# Substitutions in an antibody Fv modeled against an archaeal DUF86 domain-containing protein

Target, a DUF86 domain-containing protein from Archaea: MQKSYEVLDKIKELRNLSNEIEKRLEKDGLSITNIPKEQLFNHNIKNIIGAMEGLLRNEPQERHVIRLEKEIPDAYNNINKIKESAPGRLNSVHLDNIKDLVTFLEKAYPRL

Starting Fv, with the heavy (H:) and light (L:) chains each numbered sequentially: VH: EVKLVESGGGLVQPGGSLRLSCATSGFTISNYLMAWVRQPPGKALEWLAFISSIFYGSTTDYSASVKGRFTISRDNSQSILYLQMNTLRAEDSATYYCARSLGKPGYLLYWGQGTLVTVSA VL: QVLMTQTPLSLPVSLGDQASISCRSSQSLLNEFGKNLLEWYLQKPGQSPKLLIYKASNRASGVPDRFSGSGSGTDFTLKISRVEAEDLGVYYCFQTLTTPYTFGGGTKLEIK

Computed backbone of the complex, before any changes:
């Protein structure tokens, strides 16, 4: 379906941003206070991606929907926590882009 | 453990009002779409209303049979879903169920035991 | 409003028989992702309804494989390959394509 390709494209964009976070964290062996939030957030994003891919593959939906019901609110919360941090590892534009992608996926998954 | 318990049913006169409560536990009520479904004695199930999760803006929608007379709402701090029923009619006599979806408007995986409302002169 | 018509209204069976229940909708239940937004519920005597099937053909968790759903668009069928005593009750189809969401009138599965 053409609509399914739109969801796939959004997942690819989100994965690219998640990979950029991972690379930045690997290069920036900076303060210990910085790593737990961003690592948790990046794991949170990868879990959203995995659950969305499971739904798109038409896997049994209960575990993926349960995962999304937890991980999506956690992602919004993590974005807010990271925006409050100083110094931030992720700029505001990246966080806004991730939020927009997660919001798109949140509206899409109940219809898959 | 997810649990839903309805209360507040009873006998009421036509034109009267009644507020049903659905006490919830085992989940954060604002994160889920919640619904009310009723069943007149010996008759089919009828979907009445939903309230969407906070992430979808807590929007509401209603069946035509109750629109304008019934209001779905929730108290997130007390974990209670409500159905305010005004201008009750004899045809509103039914067992009323609350239900929680699993991420979708349907997919009503968790249901309460129901509370009986009887509208009789 | 989408009208949901179930047949038969009553279905007498012997234990071990195959049972087949029909549901028709007044309009197609396919959404933009090609998914049929049709569910089947069982209400056993004195109990709340229980979800059996979602998206026309997917069994909910814990539902025995003797239950199968089929159909697309406007015509849907629930089959029970070998009826057991615990399967007795009233079966409802339910559409969630558009509000107001609507149940069928029910089919009572009962012993001959």
């Amino acid at each position: 379906m053409q609509k399914s390709y739109e969801v796939l494209d959004k997942i690819k964009e989100l994965r690219n941003l998640s990979n950029e976070i991972e690379k930045r964290l690997e290069k920036d062996g900076l303060s210990i206070t910085n790593i737990p939030k961003e690592q948790l957030f990046n794991h949170n994003i990868k879990n959203i991606i995995g659950a969305m891919e499971g739904l798109l593959r038409n896997e049994p939906q209960e575990r993926h929907v349960i995962r999304l019901e937890k991980e999506i609110p956690d992602a919004y919360n993590n974005i807010n926590k990271i925006k409050e941090s100083a110094p931030g590892r992720l700029n505001s534009v990246h966080l806004d882009n991730i939020k927009d992608l997660v919001t798109f996926l949140e509206k899409a998954y109940p219809r898959l | 453990e997810v649990k839903l318990v309805e209360s507040g049913g009873g006998l009421v006169q036509p034109g009267g009002s009644l507020r049903l409560s659905c006490a919830t536990s085992g989940f954060t009520i604002s994160n889920y779409l919640m619904a009310w479904v009723r069943q007149p004695p010996g008759k089919a199930l009828e979907w009445l209303a939903f309230i969407s999760s906070i992430f979808y803006g807590s929007t509401t929608d209603y069946s035509a049979s109750v629109k304008g007379r019934f209001t779905i709402s929730r108290d997130n701090s007390q974990s209670i879903l409500y159905l305010q029923m005004n201008t009750l009619r004899a045809e509103d006599s039914a067992t009323y169920y609350c239900a929680r979806s699993l991420g979708k408007p349907g997919y009503l995986l968790y249901w309460g035991q129901g509370t009986l409302v009887t509208v009789s002169a | 409003q989408v009208l949901m018509t179930q047949t038969p209204l009553s279905l007498p069976v012997s234990l071990g028989d195959q049972a087949s229940i029909s549901c028709r909708s007044s309009q197609s239940l396919l959404n933009e992702f090609g998914k049929n937004l049709l569910e089947w519920y069982l209400q056993k005597p004195g109990q709340s309804p229980k979800l059996l099937i979602y998206k026309a053909s997917n069994r909910a968790s814990g539902v025995p494989d003797r239950f199968s759903g089929s159909g697309s668009g406007t015509d849907f069928t629930l089959k029970i390959s070998r009826v057991e005593a615990e399967d007795l009750g009233v079966y409802y189809c339910f559409q969630t394509l558009t509000t107001p969401y609507t149940f069928g009138g029910g089919t009572k599965l009962e012993i001959k």

All structures here are models, so every effect on binding is a prediction rather than a measurement.

## CDR-H3 and the light-chain loops

The first variant combines H:G103W, L:F33W and L:K35W and is predicted to be highly damaging. In the starting design, the H:Gly103 backbone hydrogen-bonds to target Glu69, and L:Phe33 rests against target Lys3, Ser4, Val7, Arg111 and Leu112. L:Lys35 lies against Leu112 and bonds to its backbone. The variant has no reliable bound model, possibly because the bulky indoles crowd these sites.

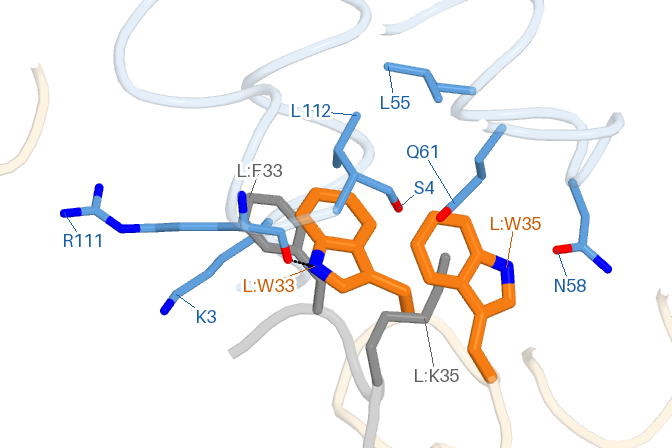
L:F33W and L:K35W near target Lys3, Arg111 and Leu112, with old side chains gray, new ones orange and target residues blue. Only one of the repeated predictions is pictured each time, with dashes for its possible hydrogen bonds; a bond that most other predictions lack is treated as absent in the text.

Together, H:K104Q, H:L109N and L:K55Q are also predicted to be severely damaging. H:Lys104 originally hydrogen-bonds to target Gln61 and the Pro110 backbone, L:Lys55 bonds to the target Leu112 backbone, and H:Leu109 only grazes target Glu62. Shorter, neutral glutamines may fail to replace the lysines' bonds, though the new pose is too uncertain to tell.

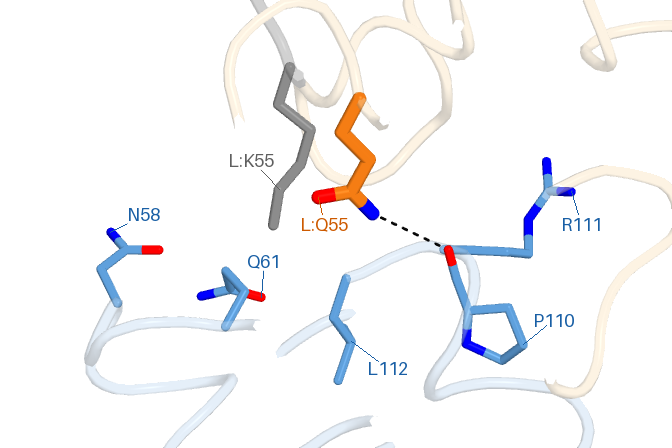
L:K55Q beside target Pro110, Arg111 and Leu112.

A variant with H:L102Y, H:G103L and L:K35E is predicted to be very damaging. It enlarges H:Leu102, which lies against target Glu62, and adds a side chain where glycine approaches target Glu69. It also puts a negative charge near the target's C-terminal Leu112. Crowding or repulsion could explain why no convincing complex emerges.

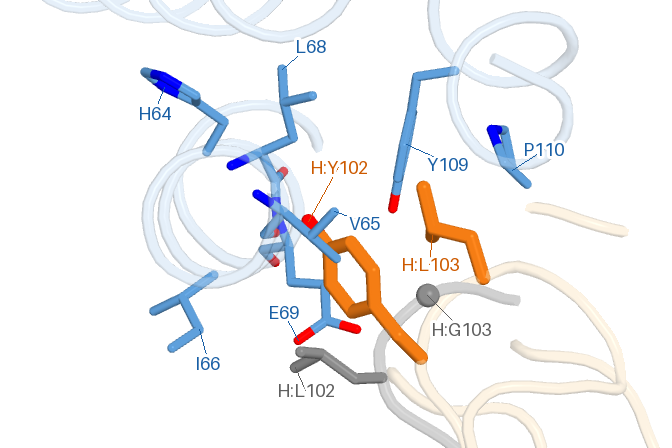
H:L102Y and H:G103L laid onto the earlier design's pose, near target Val65, Ile66 and Glu69.

For H:K104M, L:F33L and L:Y54Q, the predicted effect is again strongly damaging. Methionine cannot donate the H:Lys104 side-chain bonds, and leucine offers less surface than L:Phe33. The framework residue L:Tyr54 loses the ring that lies against target Gln61. With no dependable pose, these costs cannot be separated.

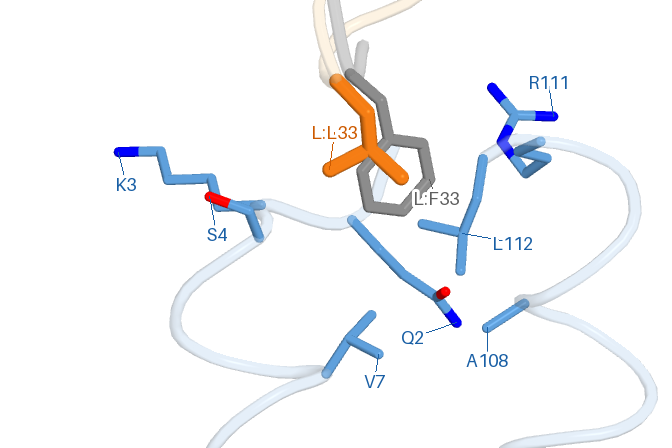
L:F33L among target Lys3, Val7, Arg111 and Leu112.

## CDR-H2 and the light-chain framework

On its own, H:F55Y is predicted to be tolerated. Both rings sit against target Pro73, and the added hydroxyl finds no new partner. The starting Fv remains the best design so far.

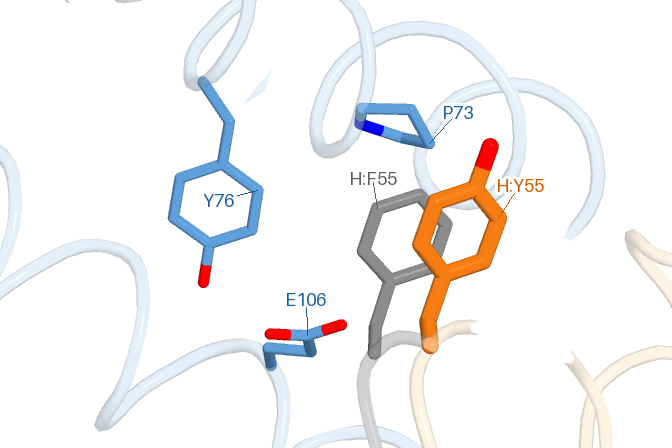
H:F55Y near target Pro73, Tyr76 and Glu106.

The single substitution L:Y54V is predicted to be damaging. Tyrosine both covers target Gln61 and hydrogen-bonds to its backbone. The short, branched valine probably cannot reach that far, and the binding mode becomes uncertain.

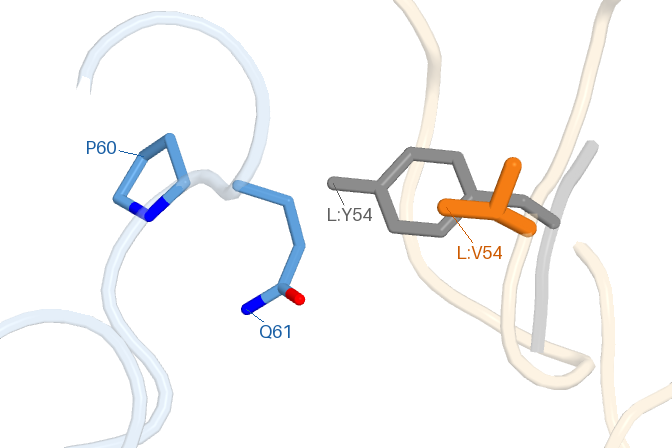
L:Y54V beside target Pro60 and Gln61.

## CDR-H3 and neighboring loops

H:R100I is predicted to be damaging as well. H:Arg100 has no persistent target contact in the starting design, so direct contacts do not explain the loss of a reliable pose. Its charge may complement nearby target Glu69, or it may support the loop's shape.

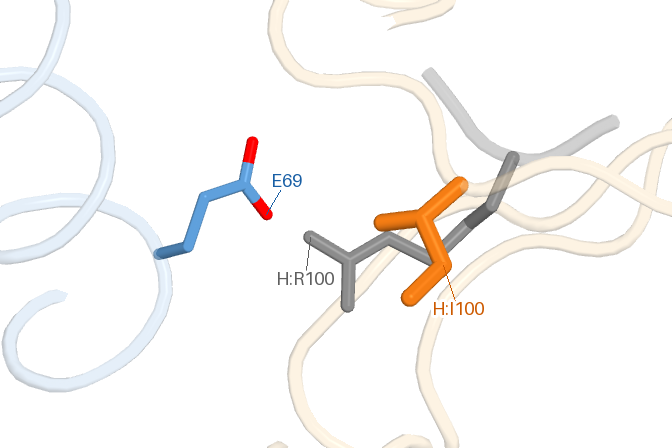
H:R100I near target Glu69.

Combining H:Y56F, H:L102V and L:Y54R is predicted to be damaging. Phenylalanine lacks the hydroxyl that lets H:Tyr56, resting on target Pro110, bond to the Glu106 backbone. Valine shortens the side chain facing target Glu62, and arginine replaces the ring at target Gln61. The complex is poorly defined, and no one substitution can be blamed.

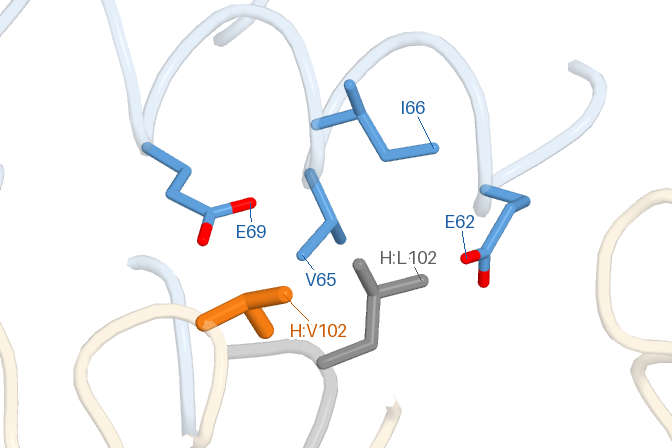
H:L102V near target Glu62, Val65, Ile66 and Glu69.

Alone, H:K104Y is predicted to be damaging and yields no trustworthy complex. The flexible lysine links target Gln61 and Pro110, an arrangement that a rigid ring probably cannot reproduce in the starting pose.

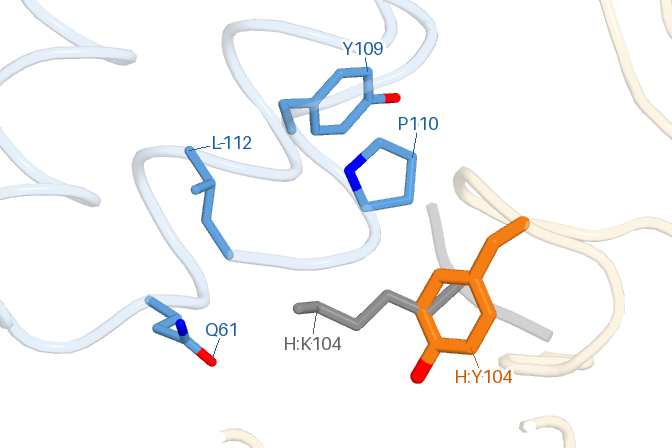
H:K104Y among target Gln61, Tyr109 and Pro110.

The prediction for H:L102F is likewise damaging. Leucine fits against target Glu62, whereas the phenylalanine variant cannot be placed with confidence. Both residues are hydrophobic, which suggests that shape matters against this helix.

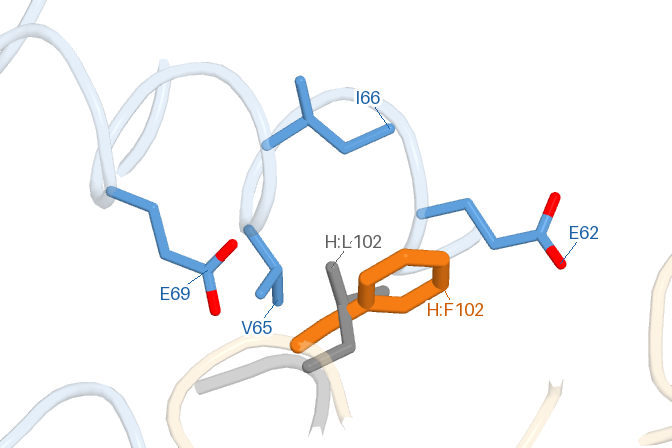
H:L102F beside target Glu62, Val65 and Ile66.

Introducing H:K104L, L:E32D and L:F33Y is predicted to be highly damaging. Leucine removes the amine at H:104, while aspartate shortens L:Glu32, which touches target Lys3 and forms a salt bridge with Arg111. Tyrosine adds a hydroxyl to the neighboring ring. No reliable pose shows which change matters most.

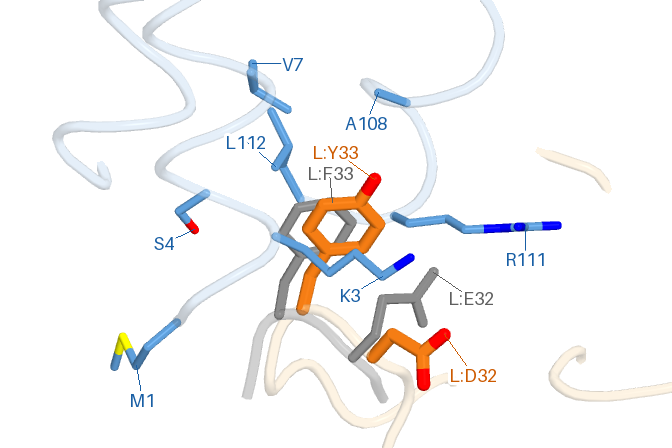
L:E32D and L:F33Y near target Met1, Lys3 and Arg111.

## Contacts around target Gln61, Glu69 and Leu112

The variant carrying H:Y32R, L:Y54H and L:S61Y is predicted to be tolerated. H:Arg32 keeps the tyrosine's contact with target Glu69 and adds a salt bridge. L:His54 stays against target Gln61 but loses the hydrogen bond, and L:Tyr61 bonds to target Glu62 through its backbone, where serine also made a bond. Gains and losses may cancel, and none of these substitutions is carried forward.

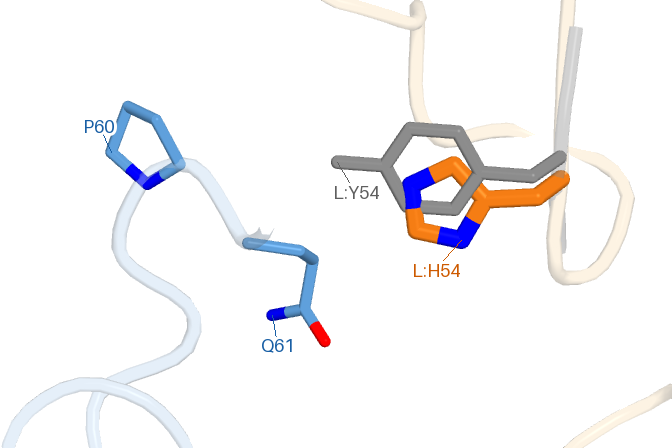
L:Y54H beside target Pro60 and Gln61.

H:Y32L with L:F33I and L:K55R is predicted to be severely damaging. Aliphatic side chains replace the rings facing target Glu69 and the Val7–Arg111 patch, and a broader guanidinium replaces the amine at target Leu112. Poorer packing is a plausible cause, but the modeled complex is too uncertain to confirm it.

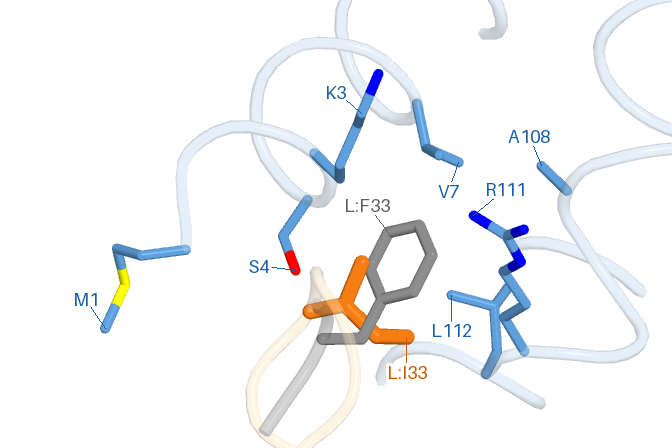
L:F33I among target Lys3, Val7, Arg111 and Leu112.

A strongly damaging effect is predicted for H:R100Y, H:Y107E and L:S61R. The variant removes the H:Arg100 charge and the serine that bonds to target Glu62. It also exchanges the H:Tyr107 ring on target Gln61 for an acid that Glu62 could repel. No dependable pose results, so the starting Fv is still the best design so far.

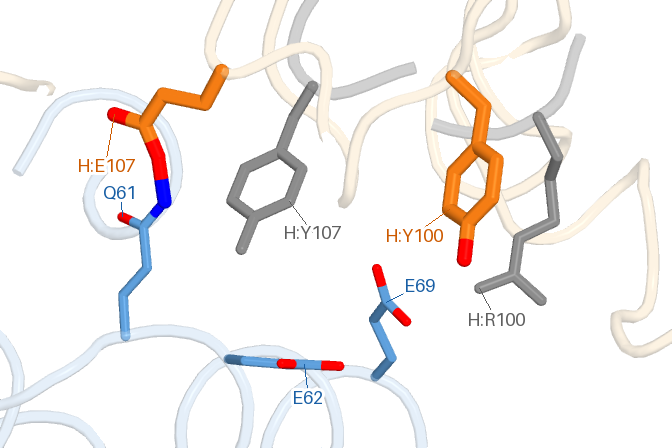
H:Y107E and H:R100Y near target Gln61, Glu62 and Glu69.

## The target's C-terminal helix and the Glu69 site

H:Y56L is predicted to be advantageous and becomes the best design so far. Leucine gives up the tyrosine's bond to the target Glu106 backbone and its contact with Pro110, settling against Glu106 and Lys107 as the pose shifts. H:Asn31 now meets target Pro73, H:Ser53 hydrogen-bonds to Glu106, and H:Arg100 forms a salt bridge with Glu69. Meanwhile, H:Leu102 leaves target Glu62 and H:Lys104 loses its bond to Gln61. The smaller side chain apparently permits a better overall seating.

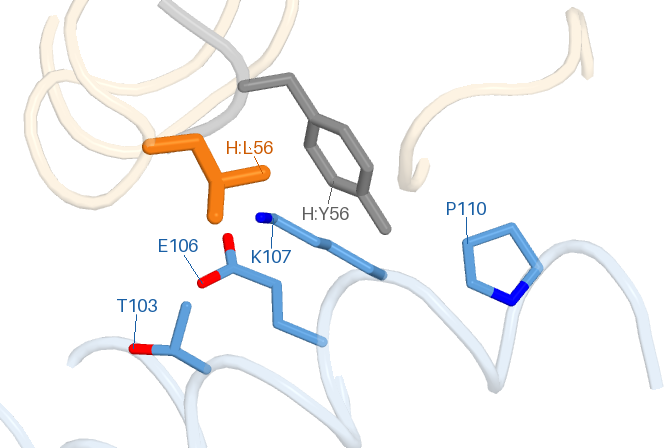
H:Y56L near target Thr103, Glu106, Lys107 and Pro110.

Added to that design, H:K104S, L:F33Y and L:L37M are predicted to be advantageous, and all are carried forward. H:Ser104 sits against target Pro110, which the lysine only brushes in the shifted pose. L:Tyr33 preserves the phenylalanine's contacts, and L:Met37, like leucine, lies against target Arg111. L:Lys55 gains contact with Arg111 but loses its bond to the Leu112 backbone.

No substitution can be credited alone. Lysine at H:104 may be dispensable now that its Gln61 bond is gone, and the earlier damaging variant containing L:F33Y evidently does not rule out tyrosine.

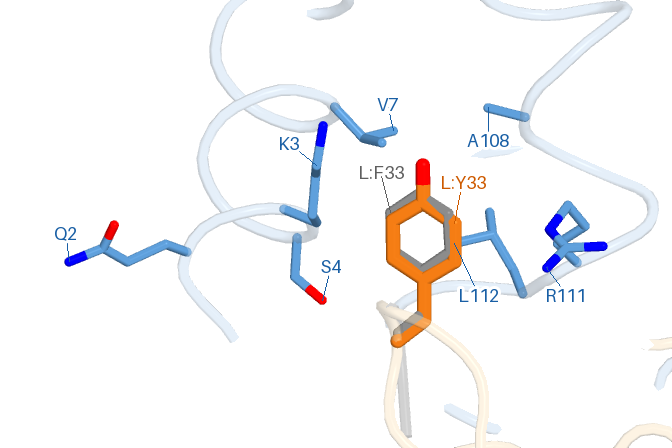
L:F33Y among target Lys3, Ser4, Val7, Arg111 and Leu112.

On this background, H:Y32H, H:S52T and H:G106N are predicted to be advantageous and are kept. Histidine retains the tyrosine's contact with target Glu69, while H:52 and H:106 make no lasting target contact before or after. The contacts do not explain the gain, which may reflect loop conformation.

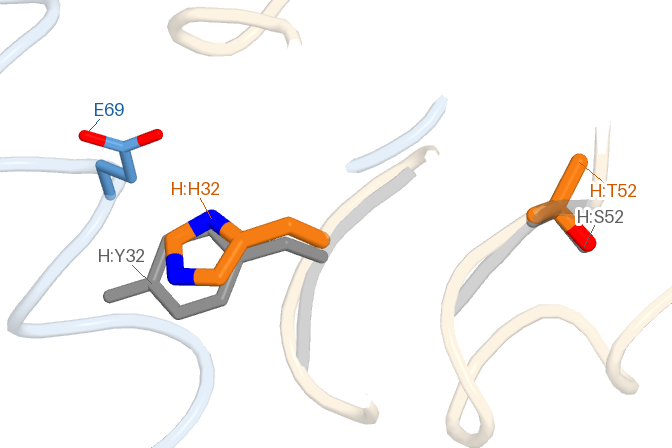
H:Y32H and H:S52T, shown with target Glu69.

## What the predictions favor

The best design overall carries H:Y32H, H:S52T, H:Y56L, H:K104S, H:G106N, L:F33Y and L:L37M. It has a confidently modeled interface and is predicted to be a large improvement on the start.

Final Fv: VH: EVKLVESGGGLVQPGGSLRLSCATSGFTISNHLMAWVRQPPGKALEWLAFITSIFLGSTTDYSASVKGRFTISRDNSQSILYLQMNTLRAEDSATYYCARSLGSPNYLLYWGQGTLVTVSA VL: QVLMTQTPLSLPVSLGDQASISCRSSQSLLNEYGKNMLEWYLQKPGQSPKLLIYKASNRASGVPDRFSGSGSGTDFTLKISRVEAEDLGVYYCFQTLTTPYTFGGGTKLEIK

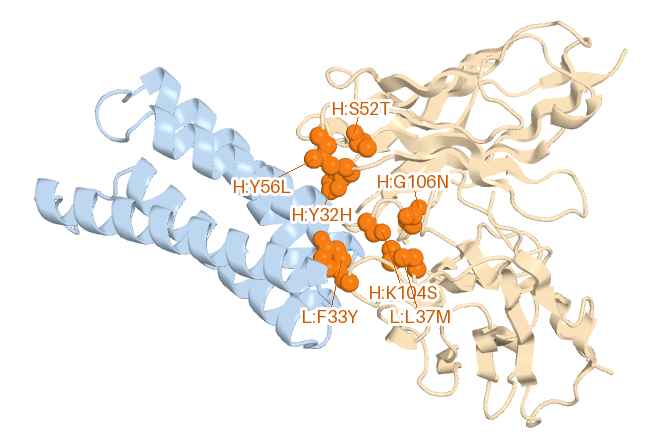
The final complex, with the target pale blue, the binder pale orange and side chains that differ from the start as orange spheres.

At the target's adjacent termini, the predictions favor an aromatic ring at L:33, phenylalanine or tyrosine, covering Lys3, Ser4, Val7, Arg111 and Leu112. Target Arg111 pairs with the acidic L:Glu32, rests against L:Met37, and hydrogen-bonds with L:Asn31 and the L:Leu97 backbone. L:Lys35 and L:Lys55 both bond to the target Leu112 backbone in the final model.

Around target Glu69, the favored arrangement is a positive charge at H:100, glycine at H:103, leucine at H:102 and a side chain at H:32 that packs against the glutamate. Target Pro73 takes a ring at H:55, and Gln61 takes one at L:54. Along target Glu106 and Lys107, leucine at H:56 is preferred to tyrosine, with H:Ser53 supplying a hydrogen bond.

The predictions argue against isoleucine at H:100, phenylalanine at H:102, valine at L:54 and, in the starting pose, tyrosine at H:104. Bulk at H:103 and replacement of the light-chain lysines also warrant caution, although they appear only in combinations. Preferences may change when the pose shifts, as H:104 suggests, so a substitution is best judged in the design that will carry it.